Side-chain swaps in a minibinder against ribosomal protein uS2

The target is small ribosomal subunit protein uS2 from Mesoplasma florum.

Target sequence: MAYKEVTRDELSAAGVQYGHQTKRWNPKMAPFIYGSKSKNHVIDLEKTLIQLRQAEKLVQSIGAKGEKVLFVGTRRSAKLAVKEAALRSGNYYVNQRWLGGTLTNFKTIVKRIKALWEIEESEKNGQLALRTKKEQILILKEKANLEKSLGGIKQMRKLPAALIVVDPKSDEIAVKEAIKLNIPVIGLCDTNVDPDIVTLPIPANDDLQESVNIMINALVDAFADGANLKLAPSVLKTVVVKRERTEGENNYSNNRSWNKPERTNN

Starting binder sequence: NDEEDLNDLKFLIEDLKELQEKGVDVSKPYREVRKLYEDFKKNGKPKDLDKLYDKYMNMIMKGFVEVYEKAQ

Predicted starting complex, target first:
Amino acid sequence: MAYKEVTRDELSAAGVQYGHQTKRWNPKMAPFIYGSKSKNHVIDLEKTLIQLRQAEKLVQSIGAKGEKVLFVGTRRSAKLAVKEAALRSGNYYVNQRWLGGTLTNFKTIVKRIKALWEIEESEKNGQLALRTKKEQILILKEKANLEKSLGGIKQMRKLPAALIVVDPKSDEIAVKEAIKLNIPVIGLCDTNVDPDIVTLPIPANDDLQESVNIMINALVDAFADGANLKLAPSVLKTVVVKRERTEGENNYSNNRSWNKPERTNN
Amino acid sequence: NDEEDLNDLKFLIEDLKELQEKGVDVSKPYREVRKLYEDFKKNGKPKDLDKLYDKYMNMIMKGFVEVYEKAQ
């Protein structure tokens, strides 16, 4: 193992332990939760590390076989991490809109990918400019819609060996498709997610970009080690600069830009 | 606000019912949380509500840990 494993302290600095309000929880997440504080669950980072190490072994093995993964994360906290991870590691991503059938109806999706390439070709070779203004507007609108769903999989020629999902609840269609096809699913599961819908749940905050970034980067590092890839460094932050908001915990009228914080004296 | 806090207590009651359905004896905490809910409706927010909420939430969580770890 040639890559550095993330530590519990690094996960803590990224805010991985901060769950959702307890009233929004899924009780199946109970084994991964340390406790409740100020009406918010706190994720047990020792459990997070156990699950992360298992996921790292899986993606490392996939990398060693020369296979690829598909990163999925359409929530705001995940969009950049998912895209950066795929581009750095030569893998695939969906970060804007999951098109139903992307995995289960991949033959049809290949045709839609071809349509996207054809529009791009028509832009490069001047054919688009020969159409009426009305046609150009409609075609470019279609391109924009296709790019949201297919831009990150344009070069995916076969189904991925595994799916890596940030928040399986938000992207449950993608998860269901992968499970139907017996494709392993690694899922970052905040306290409001049913962990049983994925193959390998990793308990982690999914609202903080820093939490998503550190978790996804750990998986990318493991993949790259297996594939013997030299990675460009991630440019995404993995340390929460300061804790301006603990609103999942909120006993008081707090401001987001506000420092605090005497109100945490519970 | 009081409406959110009452709803939070309702969610605790719902979690206790689910825990009961899974075979855990929740008779005592159920009565206590229902009494807390009714007292809140009559007399306004109790002083120590947030601490009591976390107390019952942690009890509920421990119950579910037993249910789901034993199922493994």

All structures described here, and all gains, losses and ties in affinity, are computed rather than measured.

After Asp5Trp, the binder is predicted to hold on to the target about as tightly as the starting design does. Asp5, in the binder's first helix, forms a salt bridge with target Lys39, and tryptophan rests against that lysine instead. Binder Asp50 also loses its bridge to Lys39, and binder Asp54 its packing against target Ser36. The new contact may offset these losses. The starting design remains the incumbent, the best design so far and the one to which each new swap is applied.

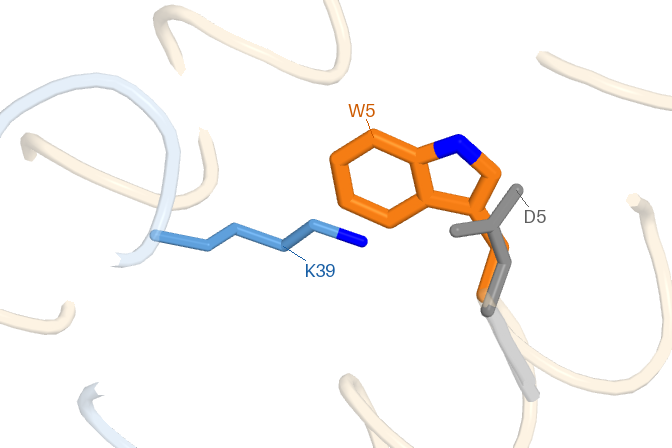
Asp5Trp beside target Lys39, with the old side chain in gray, the new one in orange and the target in blue. In every panel, a dashed line is a polar contact in that particular model; the description keeps to bonds found in a majority of the models.

The models suggest that Glu18Ala/Met57Ile leaves affinity for the target far lower. Glu18, in the first helix, only grazes target Pro27, whereas Met57, in the third, lies against target Thr22, Trp25, Ser36 and His41. The variant cannot be placed reliably on the target. Loss of the well-surrounded methionine is the likelier cause, although this design does not separate the swaps.

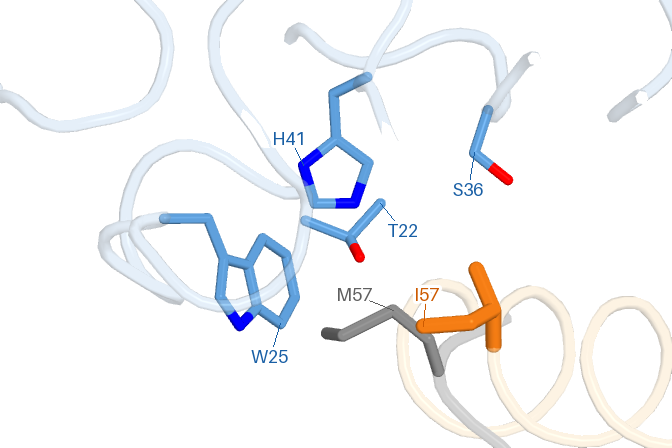
Met57Ile with target Thr22, Trp25, Ser36 and His41.

The Tyr68Met/Glu69Lys variant is expected to bind the target less avidly than the incumbent. Near the end of the third helix, Tyr68 covers target Pro27 and Lys28, and Glu69 meets target Pro31. The swaps remove an aromatic ring, a good partner for proline, and reverse a charge. Either could matter, and the new contacts are too uncertain to say which.

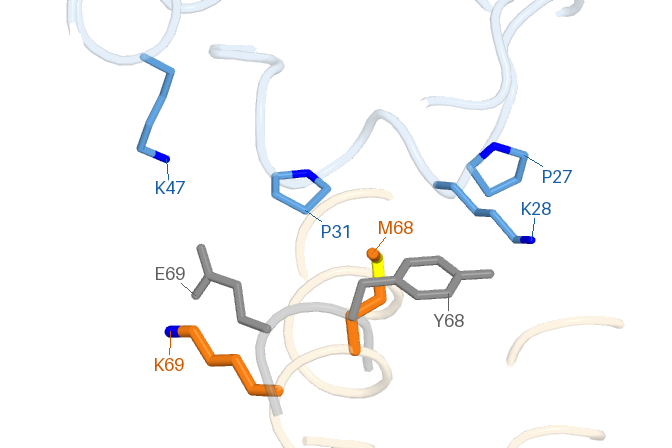
Tyr68Met/Glu69Lys with target Pro27, Lys28, Pro31 and Lys47.

Introduced into the binder, Asp15Asn/Asp54Lys gives a computed affinity that is severely compromised. Asp15, in the first helix, hydrogen-bonds to target Trp25. Asp54, in the third, hydrogen-bonds to target Ser36 and to the backbone of Ser38 and Lys39, and also touches Lys37. No dependable binding arrangement emerges for the variant. Lysine cannot accept hydrogen bonds as a carboxylate does and may be repelled by the target's lysines, though the swap at position 15 could contribute too.

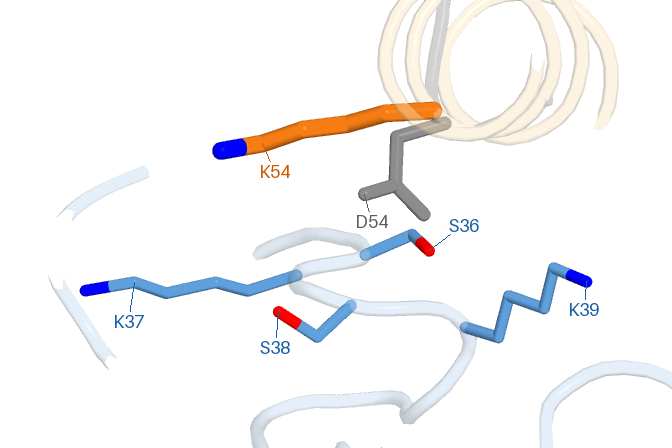
Asp54Lys, superimposed on the incumbent's pose, with target Ser36, Lys37, Ser38 and Lys39.

After Asp5Ser/Asp15Leu, the predicted affinity for the target is much lower. The swaps remove the groups that form a salt bridge with target Lys39 and a hydrogen bond with target Trp25, and the binder's position becomes uncertain. Since position 5 tolerates losing its charge to tryptophan, suspicion falls on position 15, which is not tested alone.

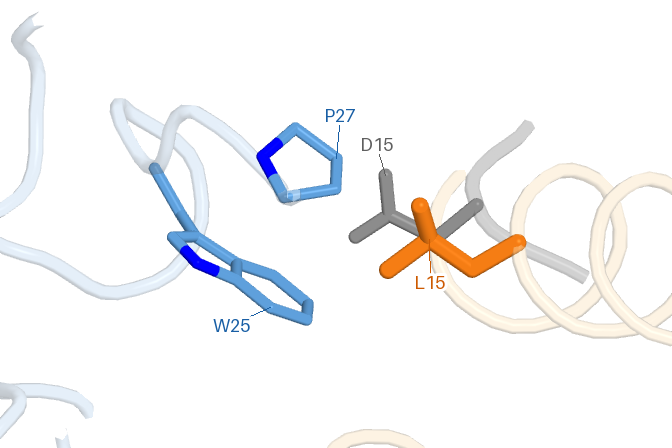
Asp15Leu with target Trp25 and Pro27.

After Phe64Ser, the modelled binder holds on to the target more loosely than the incumbent does. Phe64, in the third helix, sets its ring against target Trp25 and Pro27. Serine only brushes those residues and Ala30, and binder Asp54 no longer packs against target Ser36. A small polar side chain appears to leave this nonpolar patch poorly covered.

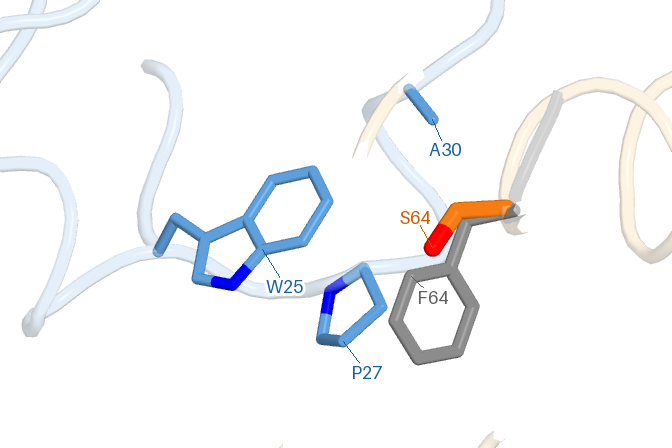
Phe64Ser with target Trp25, Pro27 and Ala30.

It would seem that Met61Phe leaves predicted affinity for the target lower. Met61, one turn along the helix from Met57, contacts target Trp25, Ala30, Ile33, Tyr34 and Gly35. Phenylalanine keeps all but Trp25. Elsewhere, binder Asp8 gains packing against target Lys39, but binder Asp54 loses both its hydrogen bond and its packing with target Ser36. The rigid ring may fit poorly enough to disturb contacts farther along the helix.

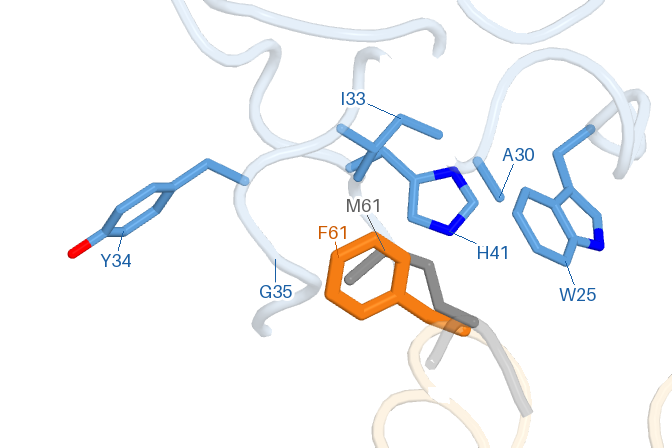
Met61Phe with target Trp25, Ala30, Ile33, Tyr34, Gly35 and His41.

The Val65Ser variant is expected to bind the target more avidly than the incumbent. Both valine and serine at this third-helix position sit against target Ala30. The difference appears a turn away, where binder Glu69 gains a salt bridge with target Lys47. The smaller side chain may let the end of the helix settle so that these charges meet. Val65Ser is carried forward, and this design becomes the incumbent.

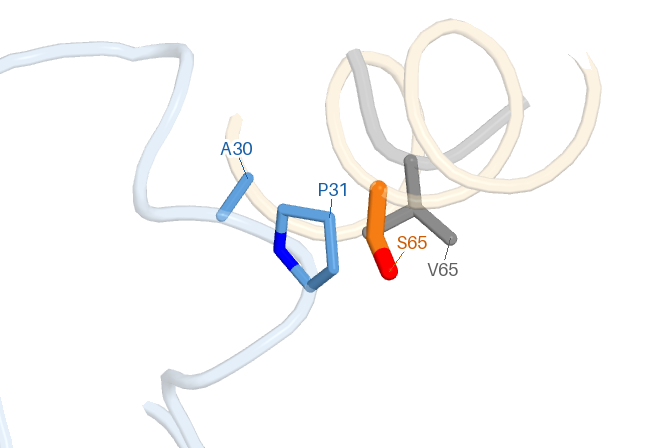
Val65Ser with target Ala30 and Pro31.

Introduced into the new incumbent, Ser65Trp gives a modelled affinity that is greatly reduced. Tryptophan keeps the contact with target Ala30 and extends to Pro31, while binder Glu69 loses both its contact with Pro31 and its salt bridge with target Lys47. Bulk at position 65 seems to crowd out a useful neighbor, which agrees with the preference for serine over valine.

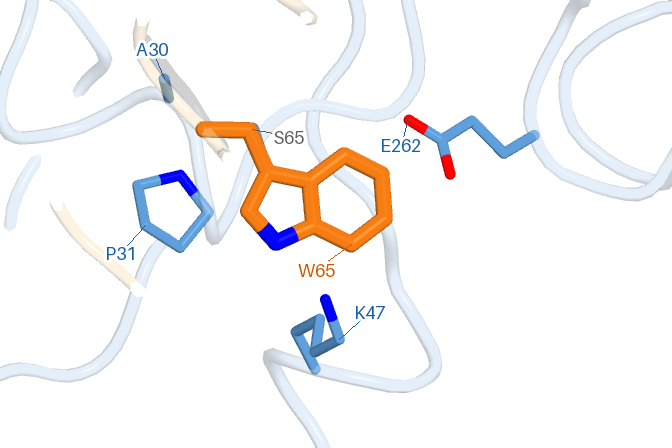
Ser65Trp with target Ala30, Pro31, Lys47 and Glu262.

After Phe64Ile, the computed affinity for the target is far lower. The ring that lies against target Trp25 and Pro27 gives way to a branched aliphatic side chain, and the complex is no longer well defined. Hydrophobicity alone therefore seems insufficient here, and the flat shape of phenylalanine probably matters. The contacts do not explain why isoleucine costs more than serine does in the starting design.

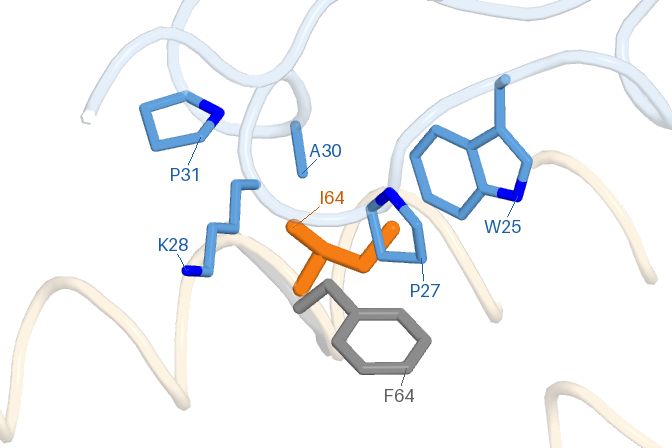
Phe64Ile, overlaid on the incumbent's pose, with target Trp25, Pro27, Lys28, Ala30 and Pro31.

After Glu3Lys/Phe64Tyr, the binder is predicted to grip the target more loosely than the incumbent does. Position 3, in the first helix, makes no lasting contact with either side chain. Tyr64 still lies against target Trp25 and Pro27. Binder Ser65 gains a hydrogen bond to the backbone of target Ala30, and binder Asn58 stops packing against target Ser36. These changes do not clearly account for the decline. The added hydroxyl may be unfavorable, or the charge reversal may weaken attraction to this lysine-rich site.

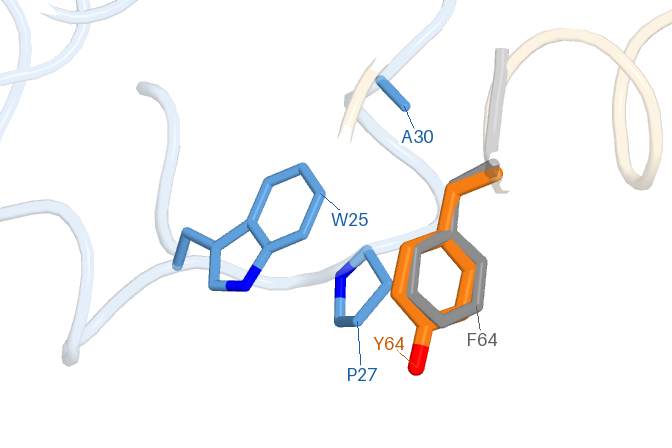
Phe64Tyr with target Trp25, Pro27 and Ala30.

The calculations suggest that Asp50Glu/Asp54Gly leaves affinity for the target lower. In the incumbent's third helix, Asp50 pairs with target Lys39 and Asp54 engages the target stretch from Ser36 to Lys39. Neither replacement keeps a stable contact, and binder Met57 and Asn58 both lose their packing against target Ser36. Glycine has no side chain to make the hydrogen bonds and tends to destabilize helices, so it is a plausible but unproven cause.

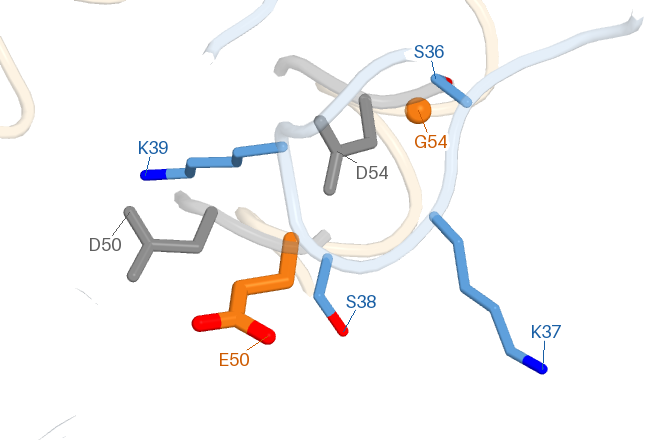
Asp50Glu/Asp54Gly with target Ser36, Lys37, Ser38 and Lys39.

The Phe64Glu variant is expected to bind the target much less avidly than the incumbent. It gives up the aromatic contact with target Trp25 and Pro27, and no trustworthy model of the complex results. Although acidic residues pair with target lysines elsewhere, a carboxylate is probably costly to bury against these rings.

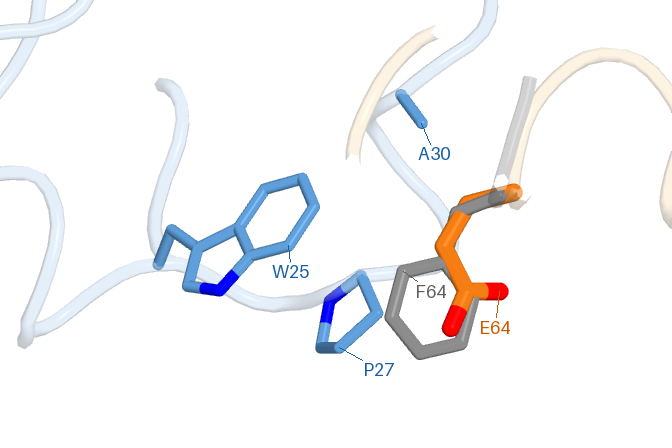
Phe64Glu with target Trp25, Pro27 and Ala30.

Introduced together, the swaps Tyr53Asp/Phe64Arg give a predicted affinity that is badly compromised. Tyr53, in the third helix, hydrogen-bonds to target Thr22 and leans on Lys39, contacts that aspartate may be too short to make. Arginine puts a charge where Phe64 covers target Trp25 and Pro27. The variant's own contacts are unresolved, and the loss cannot be divided between the swaps.

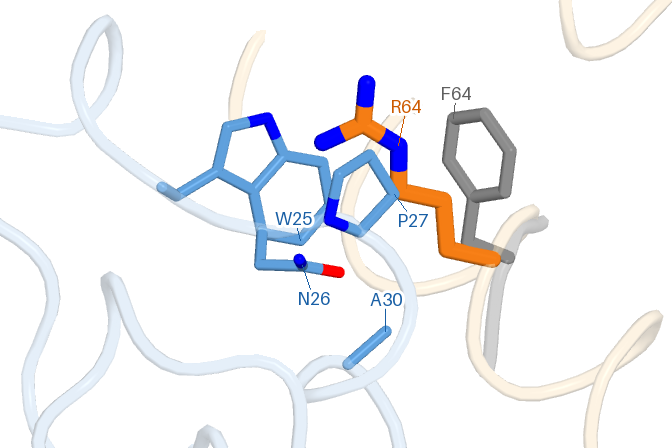
Phe64Arg, placed on the incumbent's pose, with target Trp25, Asn26, Pro27 and Ala30.

After Asp50Arg/Glu69Ile, the modelled affinity for the target is much lower. Arg50 touches target Ser38 in place of the salt bridge with Lys39. Ile69 keeps the contact with target Pro31 but cannot pair with Lys47. Both positions still reach the target, which suggests that packing does not make up for the combined loss of complementary charge.

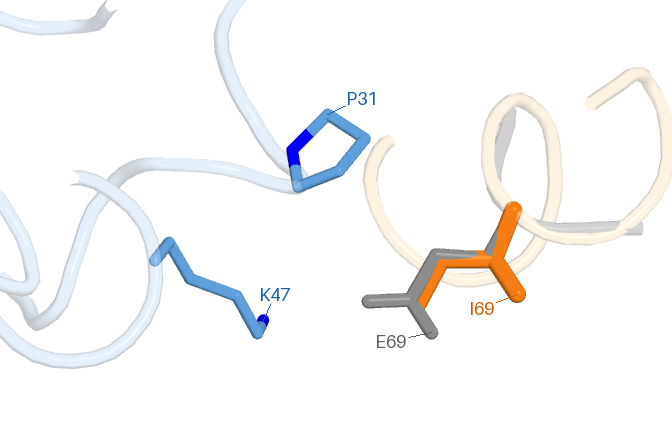
Glu69Ile with target Pro31 and Lys47.

After Met57Leu/Asn58Phe, the binder is computed to hold on to the target far more loosely than the incumbent does. Leu57 retains target Thr22 but loses Trp25, Ser36 and His41. Asn58 packs against target Ser36 and hydrogen-bonds to its backbone, whereas Phe58 finds no consistent partner. The binder shifts, breaking the contacts of its Asp50 with target Lys39 and its Asp54 with target Ser36. Either swap could set off this wider disruption.

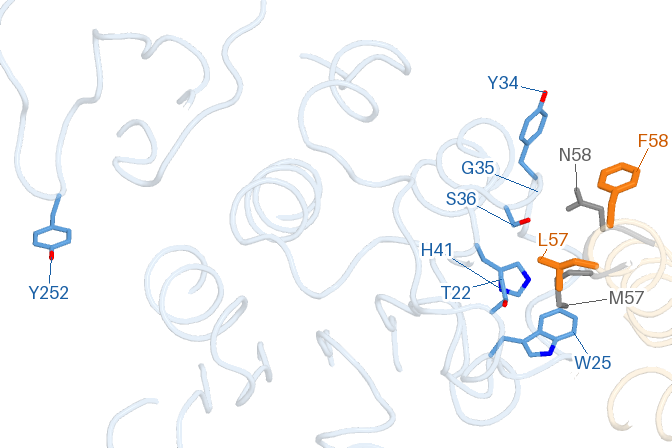
Met57Leu/Asn58Phe with target residues including Thr22, Trp25, Ser36 and His41.

It would seem that Met57Tyr leaves predicted affinity for the target far lower. A bulky ring replaces the flexible chain lodged among target Thr22, Trp25, Ser36 and His41, and the variant has no convincing placement. This single swap shows that position 57 is sensitive in its own right. Together with the isoleucine and leucine designs, it suggests that the site suits a long, unbranched side chain.

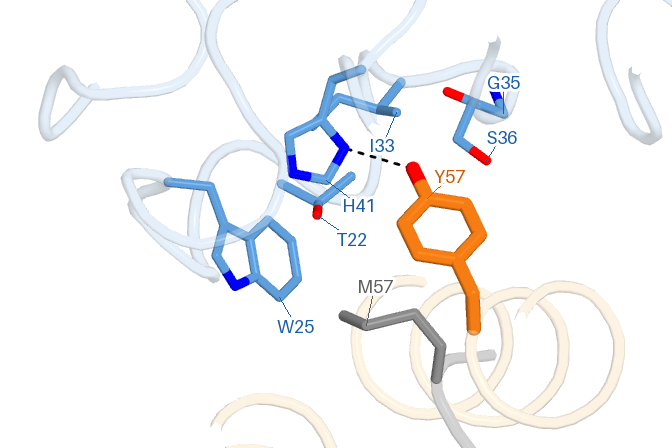
Met57Tyr with target Thr22, Trp25, Ile33, Gly35, Ser36 and His41.

The Asp50Glu/Met61Ile variant is expected to bind the target much more avidly than the incumbent. Glu50 exchanges the salt bridge with target Lys39 for a hydrogen bond and packing with Ser38. Met61 touches target Trp25 and Ile33 in the incumbent, and Ile61 keeps both while adding Gly35 and His41. Binder Ser65 gains a hydrogen bond to the backbone of target Ala30, although binder Asn58 loses its packing against target Ser36. Compact isoleucine may fit more snugly, and the longer glutamate may reach Ser38 more easily, but neither swap is tested alone. Both are carried forward.

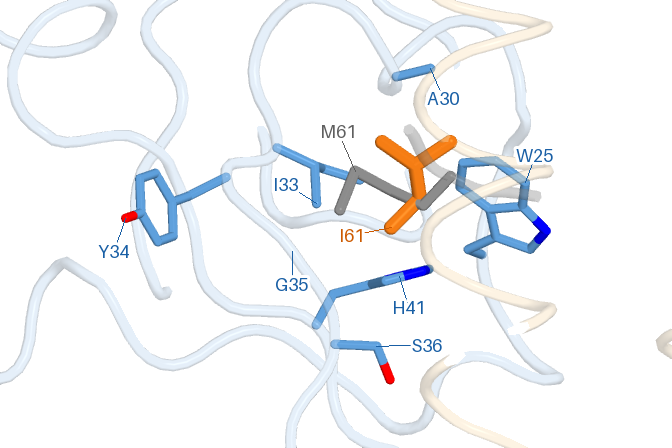
Met61Ile with target residues including Trp25, Ile33, Gly35 and His41.

The best design overall is Asp50Glu/Met61Ile/Val65Ser. Its interface is modelled with confidence, and its predicted affinity is far higher than that of the starting design.

Final binder sequence: NDEEDLNDLKFLIEDLKELQEKGVDVSKPYREVRKLYEDFKKNGKPKDLEKLYDKYMNMIIKGFSEVYEKAQ

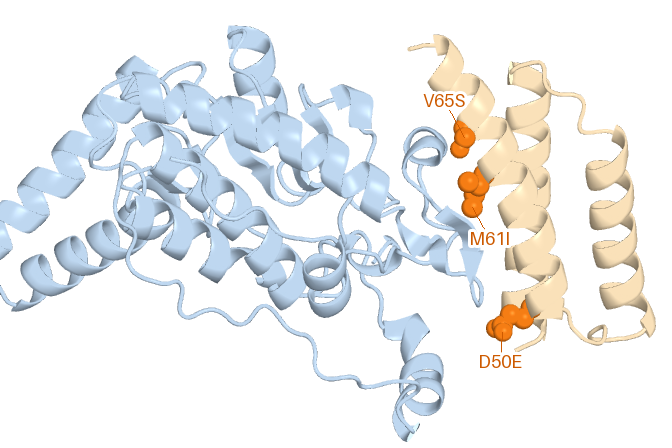
The final complex, with the target in pale blue, the binder in pale orange and the side chains that differ from the start as orange spheres.

The predictions favor a binder whose third helix lays closely fitting nonpolar side chains around target Trp25: flexible methionine at position 57, isoleucine at 61 (tested only alongside Glu50) and phenylalanine at 64. Tyr68 extends this surface over target Pro27, Lys28 and Pro31. Position 65 does best with a small residue, serine, which meets target Ala30 and appears to let binder Glu69 reach target Lys47.

Around this core, the predictions favor acidic and hydrogen-bonding groups. Binder Glu50, Asp54 and Asn58 engage the target stretch from Ser36 to Lys39, and binder Tyr53 bonds to target Thr22. In the first helix, Glu4, Asp5 and Asp8 supply salt bridges to target Lys23 and Lys39, and Asp15 bonds to target Trp25. Position 5 also tolerates tryptophan, and support for the other polar positions comes only from paired swaps or modelled contacts. The models disfavor aromatic bulk at positions 57, 61 and 65, every tested replacement for Phe64, and designs that put positive charges in place of the acids facing this lysine-rich surface.